# Mutating a minibinder against an Impact N-terminal domain-containing protein

The target was an Impact N-terminal domain-containing protein from the Terrabacteria group.

Target sequence: MKLLNTYTLEVKKSKFICYYYEVNTVEEVKNIIESLKKEHKKARHIPYAYKIDQIIKKSDDKEPSGTSGMPILNIIEKNNLNHVLIAVVRYFGGIKLGAGGLIRAYGNAAKEGIKVN

Starting binder: SRDELLDRFADRLVRKKLPEYADAGSRLFLSIKRHLARRLKELYRLKEAGDEAAAERFVEENRDYLEMYVNPAGEFSARGIYAVIIEFLEENQ

Computed backbone of the complex, before any changes:
Amino acid sequence: MKLLNTYTLEVKKSKFICYYYEVNTVEEVKNIIESLKKEHKKARHIPYAYKIDQIIKKSDDKEPSGTSGMPILNIIEKNNLNHVLIAVVRYFGGIKLGAGGLIRAYGNAAKEGIKVN
Amino acid sequence: SRDELLDRFADRLVRKKLPEYADAGSRLFLSIKRHLARRLKELYRLKEAGDEAAAERFVEENRDYLEMYVNPAGEFSARGIYAVIIEFLEENQ
Repeated sequence: MKLLNTYTLEVKKSKFICYYYEVNTVEEVKNIIESLKKEHKKARHIPYAYKIDQIIKKSDDKEPSGTSGMPILNIIEKNNLNHVLIAVVRYFGGIKLGAGGLIRAYGNAAKEGIKVN
Repeated sequence: SRDELLDRFADRLVRKKLPEYADAGSRLFLSIKRHLARRLKELYRLKEAGDEAAAERFVEENRDYLEMYVNPAGEFSARGIYAVIIEFLEENQ
């Protein structure tokens, strides 16, 4: 597995840190997510999506349903990416974004995160 | 049917408020519509059953999904959102 890029987005003082990985196995995905949880112990949410051939998964990680995992997966699908994991660590900034704000923030963080070089 | 009309209402609302995601074939657009439609249908059901306390709790618990899409005249409440739903249903029967 290989980290390809990181990108940080700030929206209404919430911070969204995108990690874009090349991955070959679901075990690699599990290890990366656990490492991010250890590095970011105070983050309440690490939504993600990955695609490894026919294996496609997403997680909102306690964000409101459909507001984070699916926007991230949409970026993977629209760019025809494969063997990738996109995980976005969120630190809450004190201002609620609402469902639409979250969809936009996670989508934009992932969209910019996949811009390598 | 009533459910079909509420699906159409959700579609209209999402297209109005999140036009950048209005891609009829995308899984994201379908997911956004489904989450809104489910909540409109549940509020409608609670109001039709006369369970006013449950309807108000439901609206507050789902404020994150409803507030950006539905802007009732007066106040953000189960009564106000229900009135907007009824107006749409009457206009599109």

All structures and binding outcomes here came from computational prediction, and none was measured experimentally.

## S26I + R27N

Binder loop residue S26 grazed target N74, while R27, in the binder's second helix, packed against target E77 and formed a salt bridge with it. The candidate was expected to be a much weaker binder than its parent, the starting design. I26 found no steady contact, and N27 only brushed target M70 and E77. Losing the charge pair probably contributed.

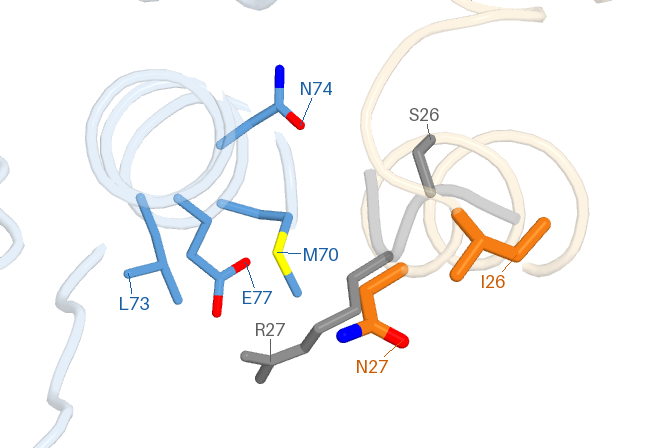
S26I + R27N near target M70, N74 and E77, with old side chains in gray, new ones in orange and target residues in blue. The close-ups each come from a single predicted structure, whose polar contacts are dashed; a bond that most other predictions lack is treated as absent in the text.

## R27S + H35G

Both mutations shortened second-helix residues of the binder: R27, the partner of target E77, and H35, which lay against target S65 and G66. Together they were predicted to be severely damaging. No reliable binding pose emerged, perhaps because both contacts went at once and glycine tends to loosen helices.

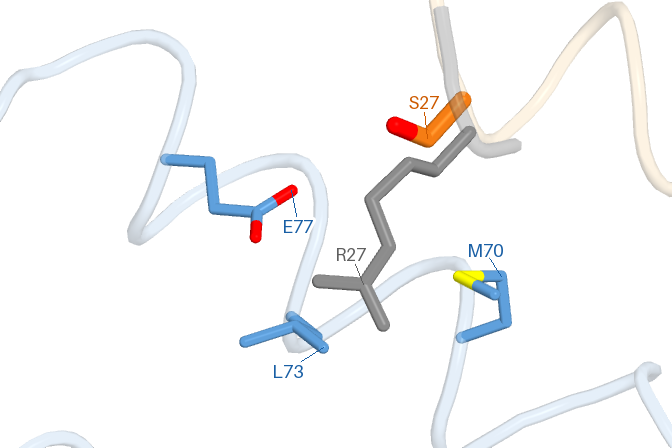
R27S beside target M70, L73 and E77.

## K17H + R27L

K17, in the binder's first helix, hydrogen-bonded through its backbone to target R104, and R27 paired with target E77. A weaker binder was expected. H17 kept the backbone bond, but L27 merely grazed target M70, making the missing salt bridge the likelier cause.

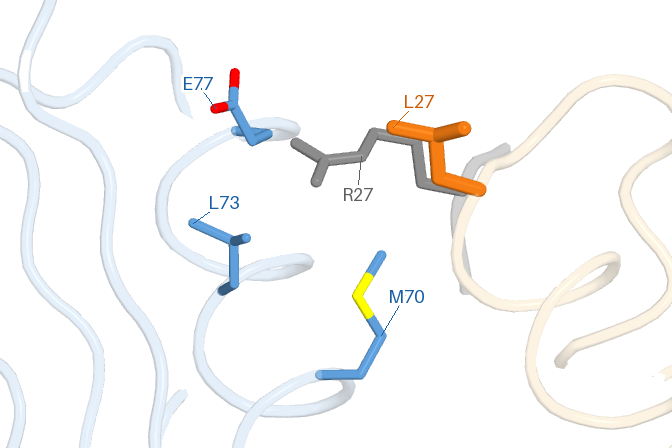
R27L with target M70, L73 and E77.

## L28W

L28, in the binder's second helix, nestled against M70, P71 and N74 on a target helix. Tryptophan there was predicted to be highly damaging. The model could not place the binder confidently, suggesting that the indole was too bulky for this spot.

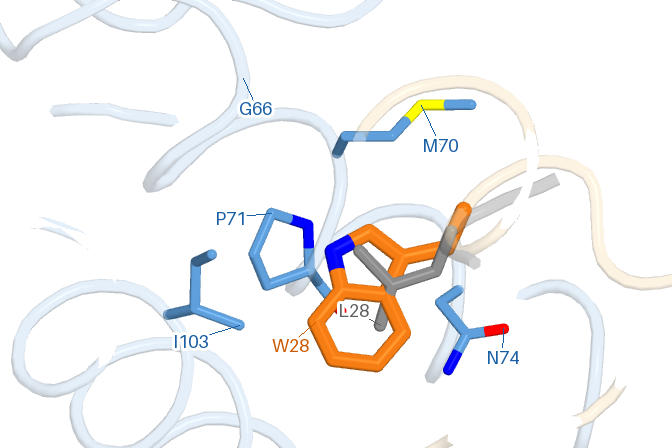
L28W among target M70, P71, N74 and I103.

## H35S + Y65W

Binder H35 rested on target S65 and G66. Y65, in the binder's third helix, packed on target P64 and A99 and hydrogen-bonded to the S65 backbone. This candidate was expected to bind more weakly. W65 kept that bond and touched target G66, T67 and A99, whereas S35 had no steady partner, a plausible source of the decline.

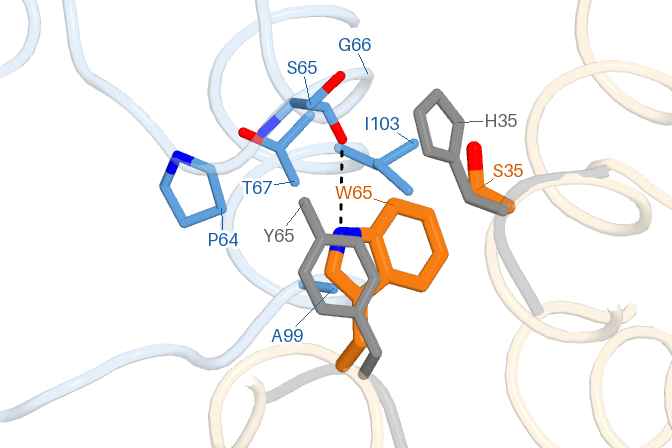
H35S + Y65W around target S65, G66, T67 and A99.

## L18V + S31A

Binder loop residue L18 touched target G100, and second-helix S31 touched target M70. The predicted damage was large. With no dependable pose, the cause stayed unclear, though valine may have been too short to reach G100.

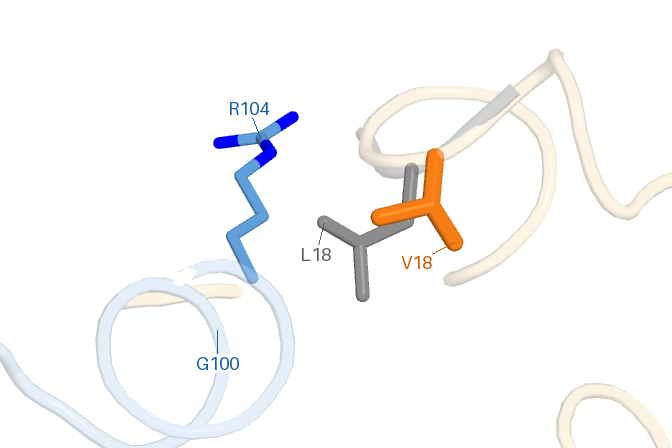
L18V overlaid on the parent's pose, near target G100 and R104.

## K17P + R27K

Binder K17 supplied the backbone bond to target R104, and R27 the salt bridge to target E77. The result was expected to be a far weaker binder. Its pose was uncertain. Proline may have distorted the first helix, or lysine may have substituted poorly for arginine despite sharing its charge.

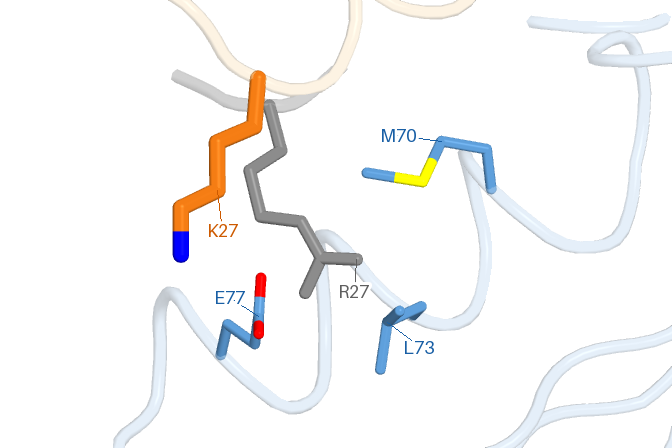
R27K near target M70, L73 and E77.

## R27K + Y65F

In the parent, binder R27 paired with target E77, and Y65 bonded to the target S65 backbone. Although chemically conservative, these mutations were predicted to be very damaging. No trustworthy pose was found. Phenylalanine lacks a side-chain hydrogen-bond donor, but its effect could not be separated from that of lysine.

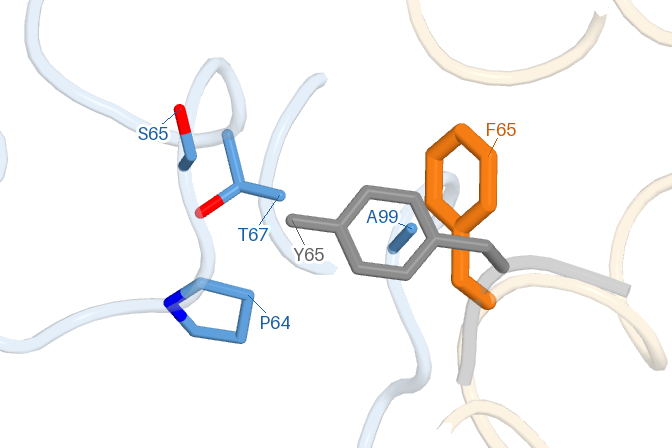
Y65F superposed on the parent's pose, with target P64, S65, T67 and A99.

## L18M + L28H

Binder L18 sat on target G100, and L28 on target M70, P71 and N74. Binding was expected to be much weaker. The binder had no convincing placement, possibly because a polar ring suited the largely nonpolar M70 and P71 patch poorly.

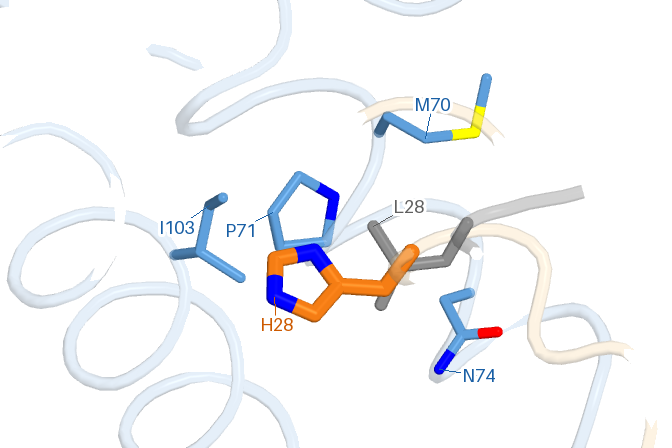
L28H laid onto the parent's pose, by target M70, P71 and N74.

## H35S

Binder H35, which covered target S65 and G66, was now mutated alone. The change was predicted to be damaging. Serine made no lasting contact, and binder R27 lost its packing on target E77. A short side chain apparently could not reach the target loop, which may also explain H35S + Y65W. The starting design remained the parent.

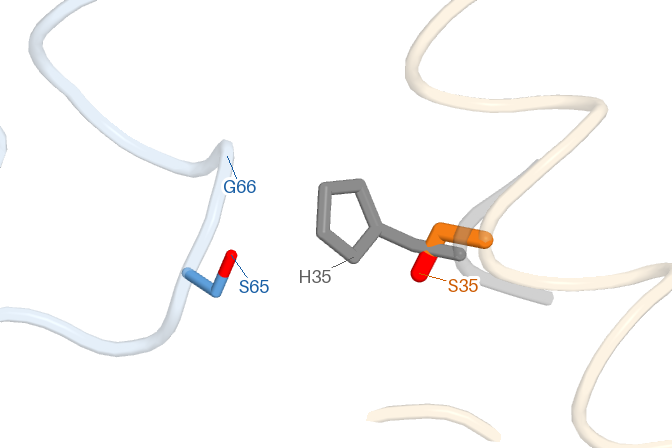
H35S opposite target S65 and G66.

## D64T

D64, in the binder's third helix, made a backbone-to-backbone hydrogen bond with target A99. Threonine was predicted to be advantageous, and this candidate became the parent. T64 retained the bond and added packing on target P64, G98 and A99, although binder S31 left target M70. A small, uncharged residue probably suited this nonpolar surface better than a carboxylate.

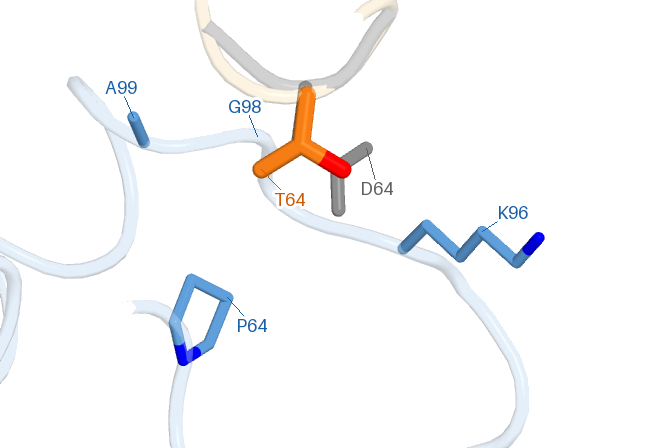
D64T with target P64, G98 and A99.

## M68D + Y69F

In the binder's third helix, M68 packed on target G100, while Y69 had no steady contact. The pair was expected to give a stronger binder and was carried forward. D68 touched target G98 and hydrogen-bonded to the G100 backbone, F69 packed on target A99, and binder L18 reached target I103. Aspartate can accept bonds from exposed amides at the start of a helix, a plausible benefit here, but neither mutation was tested alone.

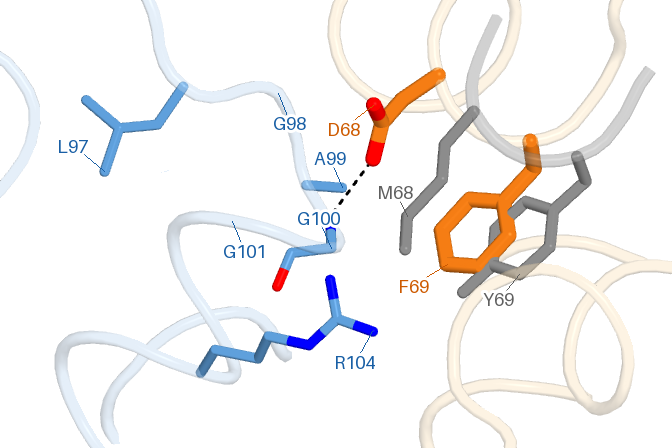
M68D + Y69F along target G98, A99 and G100.

## R39A + D68F

R39, in the binder's second helix, barely reached target S65, and D68 bonded to the target G100 backbone. These mutations were predicted to be tolerated, with no real gain, so the parent stayed. A39 made no steady contact. F68 packed on target G98 and G100, and binder H35 gained hydrogen bonds to target S65. These contacts may have offset the loss of the aspartate's bond.

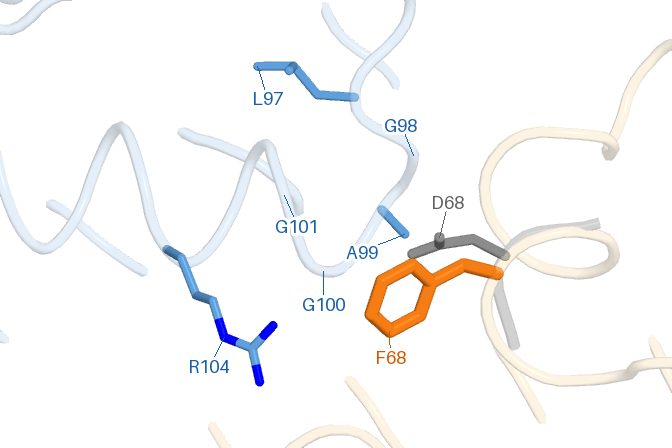
D68F beside target G98, G100 and G101.

## K17Y

Binder K17 contacted target R104 through its backbone. With tyrosine, the candidate was expected to be a weaker binder. Y17 preserved the bond and added packing on target G100, but binder R27 lost target M70 and H35 lost target G66. The ring may have shifted the binder, though the contacts did not settle this.

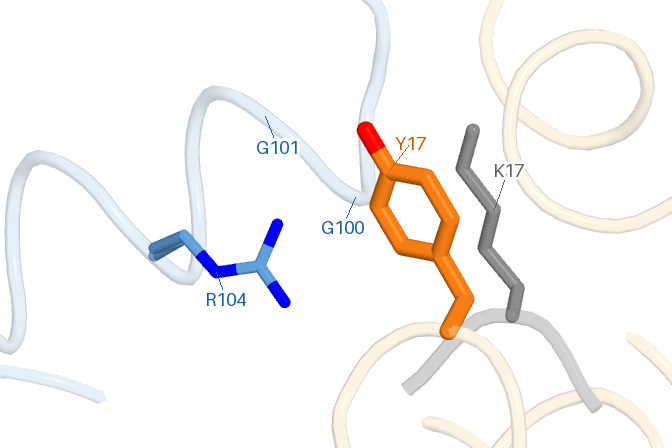
K17Y near target G100, G101 and R104.

## T64A + Y65W

Binder T64 packed on target P64, G98 and A99, with a backbone bond to A99. Y65 touched target S65, T67 and A99 and bonded to the S65 backbone. Predicted to be advantageous, the pair entered the parent. Both hydrogen bonds survived. A64 packed only on P64, while W65 spread across target G66, T67, A99 and I103. The indole probably offered broader coverage while still donating a bond, and alanine may have left it room.

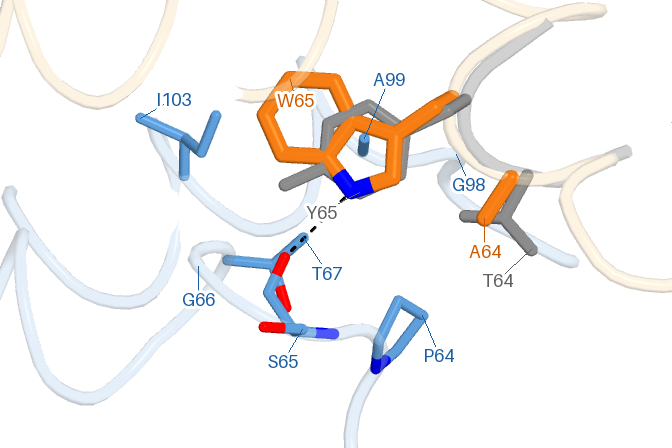
T64A + Y65W against target P64, S65, G66, T67, A99 and I103.

## L18Y + E20M

In the binder's loop, L18 packed on target G100 and I103, and E20 formed a salt bridge with target R104. The combination was predicted to be damaging. Y18 kept only G100, M20 scarcely touched R104, and binder K17 lost its backbone bond. Removing the charge pair plausibly loosened this edge of the interface.

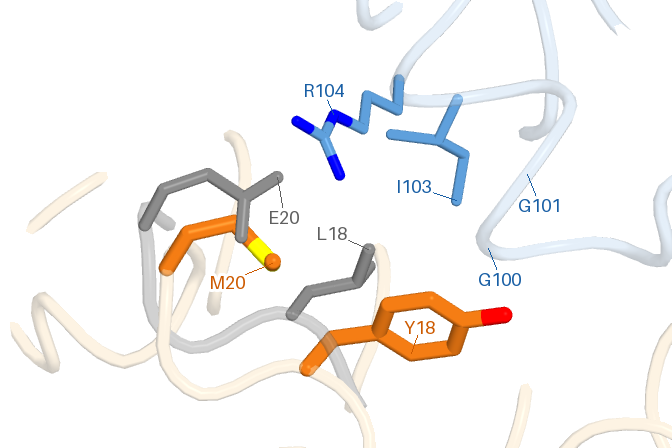
L18Y + E20M by target G100, I103 and R104.

## L28F + A64F

Binder L28 packed on target M70, P71 and N74, while A64 touched target P64 and bonded to A99. A much weaker binder was expected. Both rings made additional contacts, F28 with target I103 and F64 with target T67, G98, A99 and L102. However, binder W65 lost its bond to target S65, and Y21 lost target I103. The added bulk seemed to displace useful interactions.

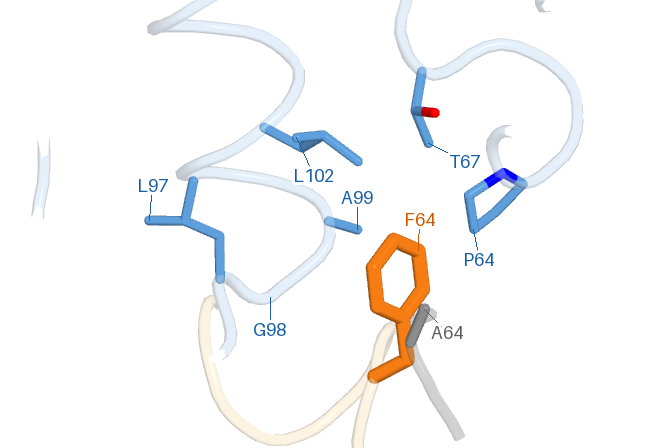
A64F among target P64, T67, G98, A99 and L102.

## A24P + E48A

Neither A24, in a binder loop, nor E48, in its second helix, had steady contact with the target. The mutations were predicted to be tolerated but essentially neutral, and were not kept. Both new residues also lacked steady contacts, which probably explains the small effect.

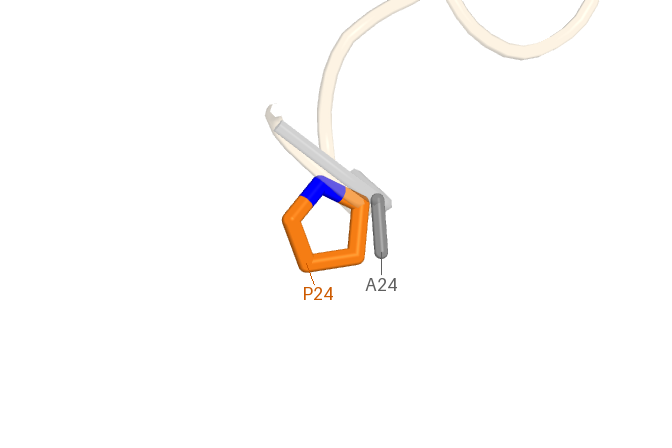
A24P, with no target residue close enough to be drawn.

## What the predictions favored

The best design came from the T64A + Y65W candidate and differed from the start by D64A + Y65W + M68D + Y69F. It had a confidently modelled interface and was expected to be a far stronger binder.

Final binder: SRDELLDRFADRLVRKKLPEYADAGSRLFLSIKRHLARRLKELYRLKEAGDEAAAERFVEENRAWLEDFVNPAGEFSARGIYAVIIEFLEENQ

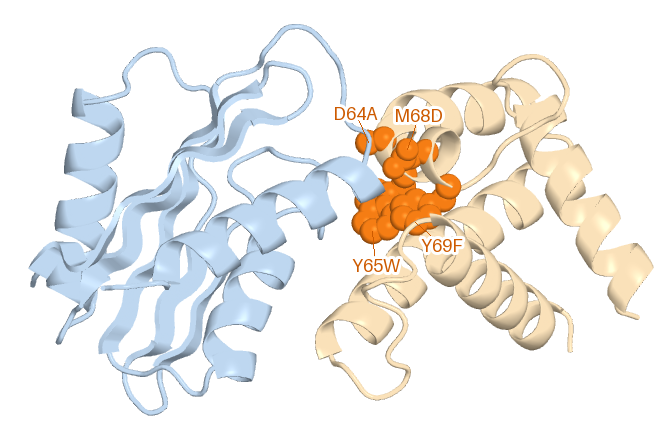
The final complex, with the target in pale blue, the binder in pale orange and side chains differing from the start as orange spheres.

Against the target's glycine-rich loops, the predictions favored a small, uncharged residue at binder position 64, an aromatic hydrogen-bond donor at 65 and phenylalanine at 69, although these were largely tested in pairs. Position 68 accepted either aspartate or, alongside R39A, phenylalanine.

Elsewhere they favored keeping the binder's original residues: R27 and E20 for salt bridges to target E77 and R104, L28 on target M70 and P71, and H35 reaching target S65 and G66. Binder L18, Y21 and I32 supplied nonpolar packing on target I103, and K17 a backbone bond to R104.

The changes to avoid were rings at binder position 28, a short side chain at 35, tyrosine at 17 and, on evidence from paired mutations only, bulk at 64 or replacement of either salt-bridging residue. Extra contacts did not improve predicted binding when they came with the loss of established ones.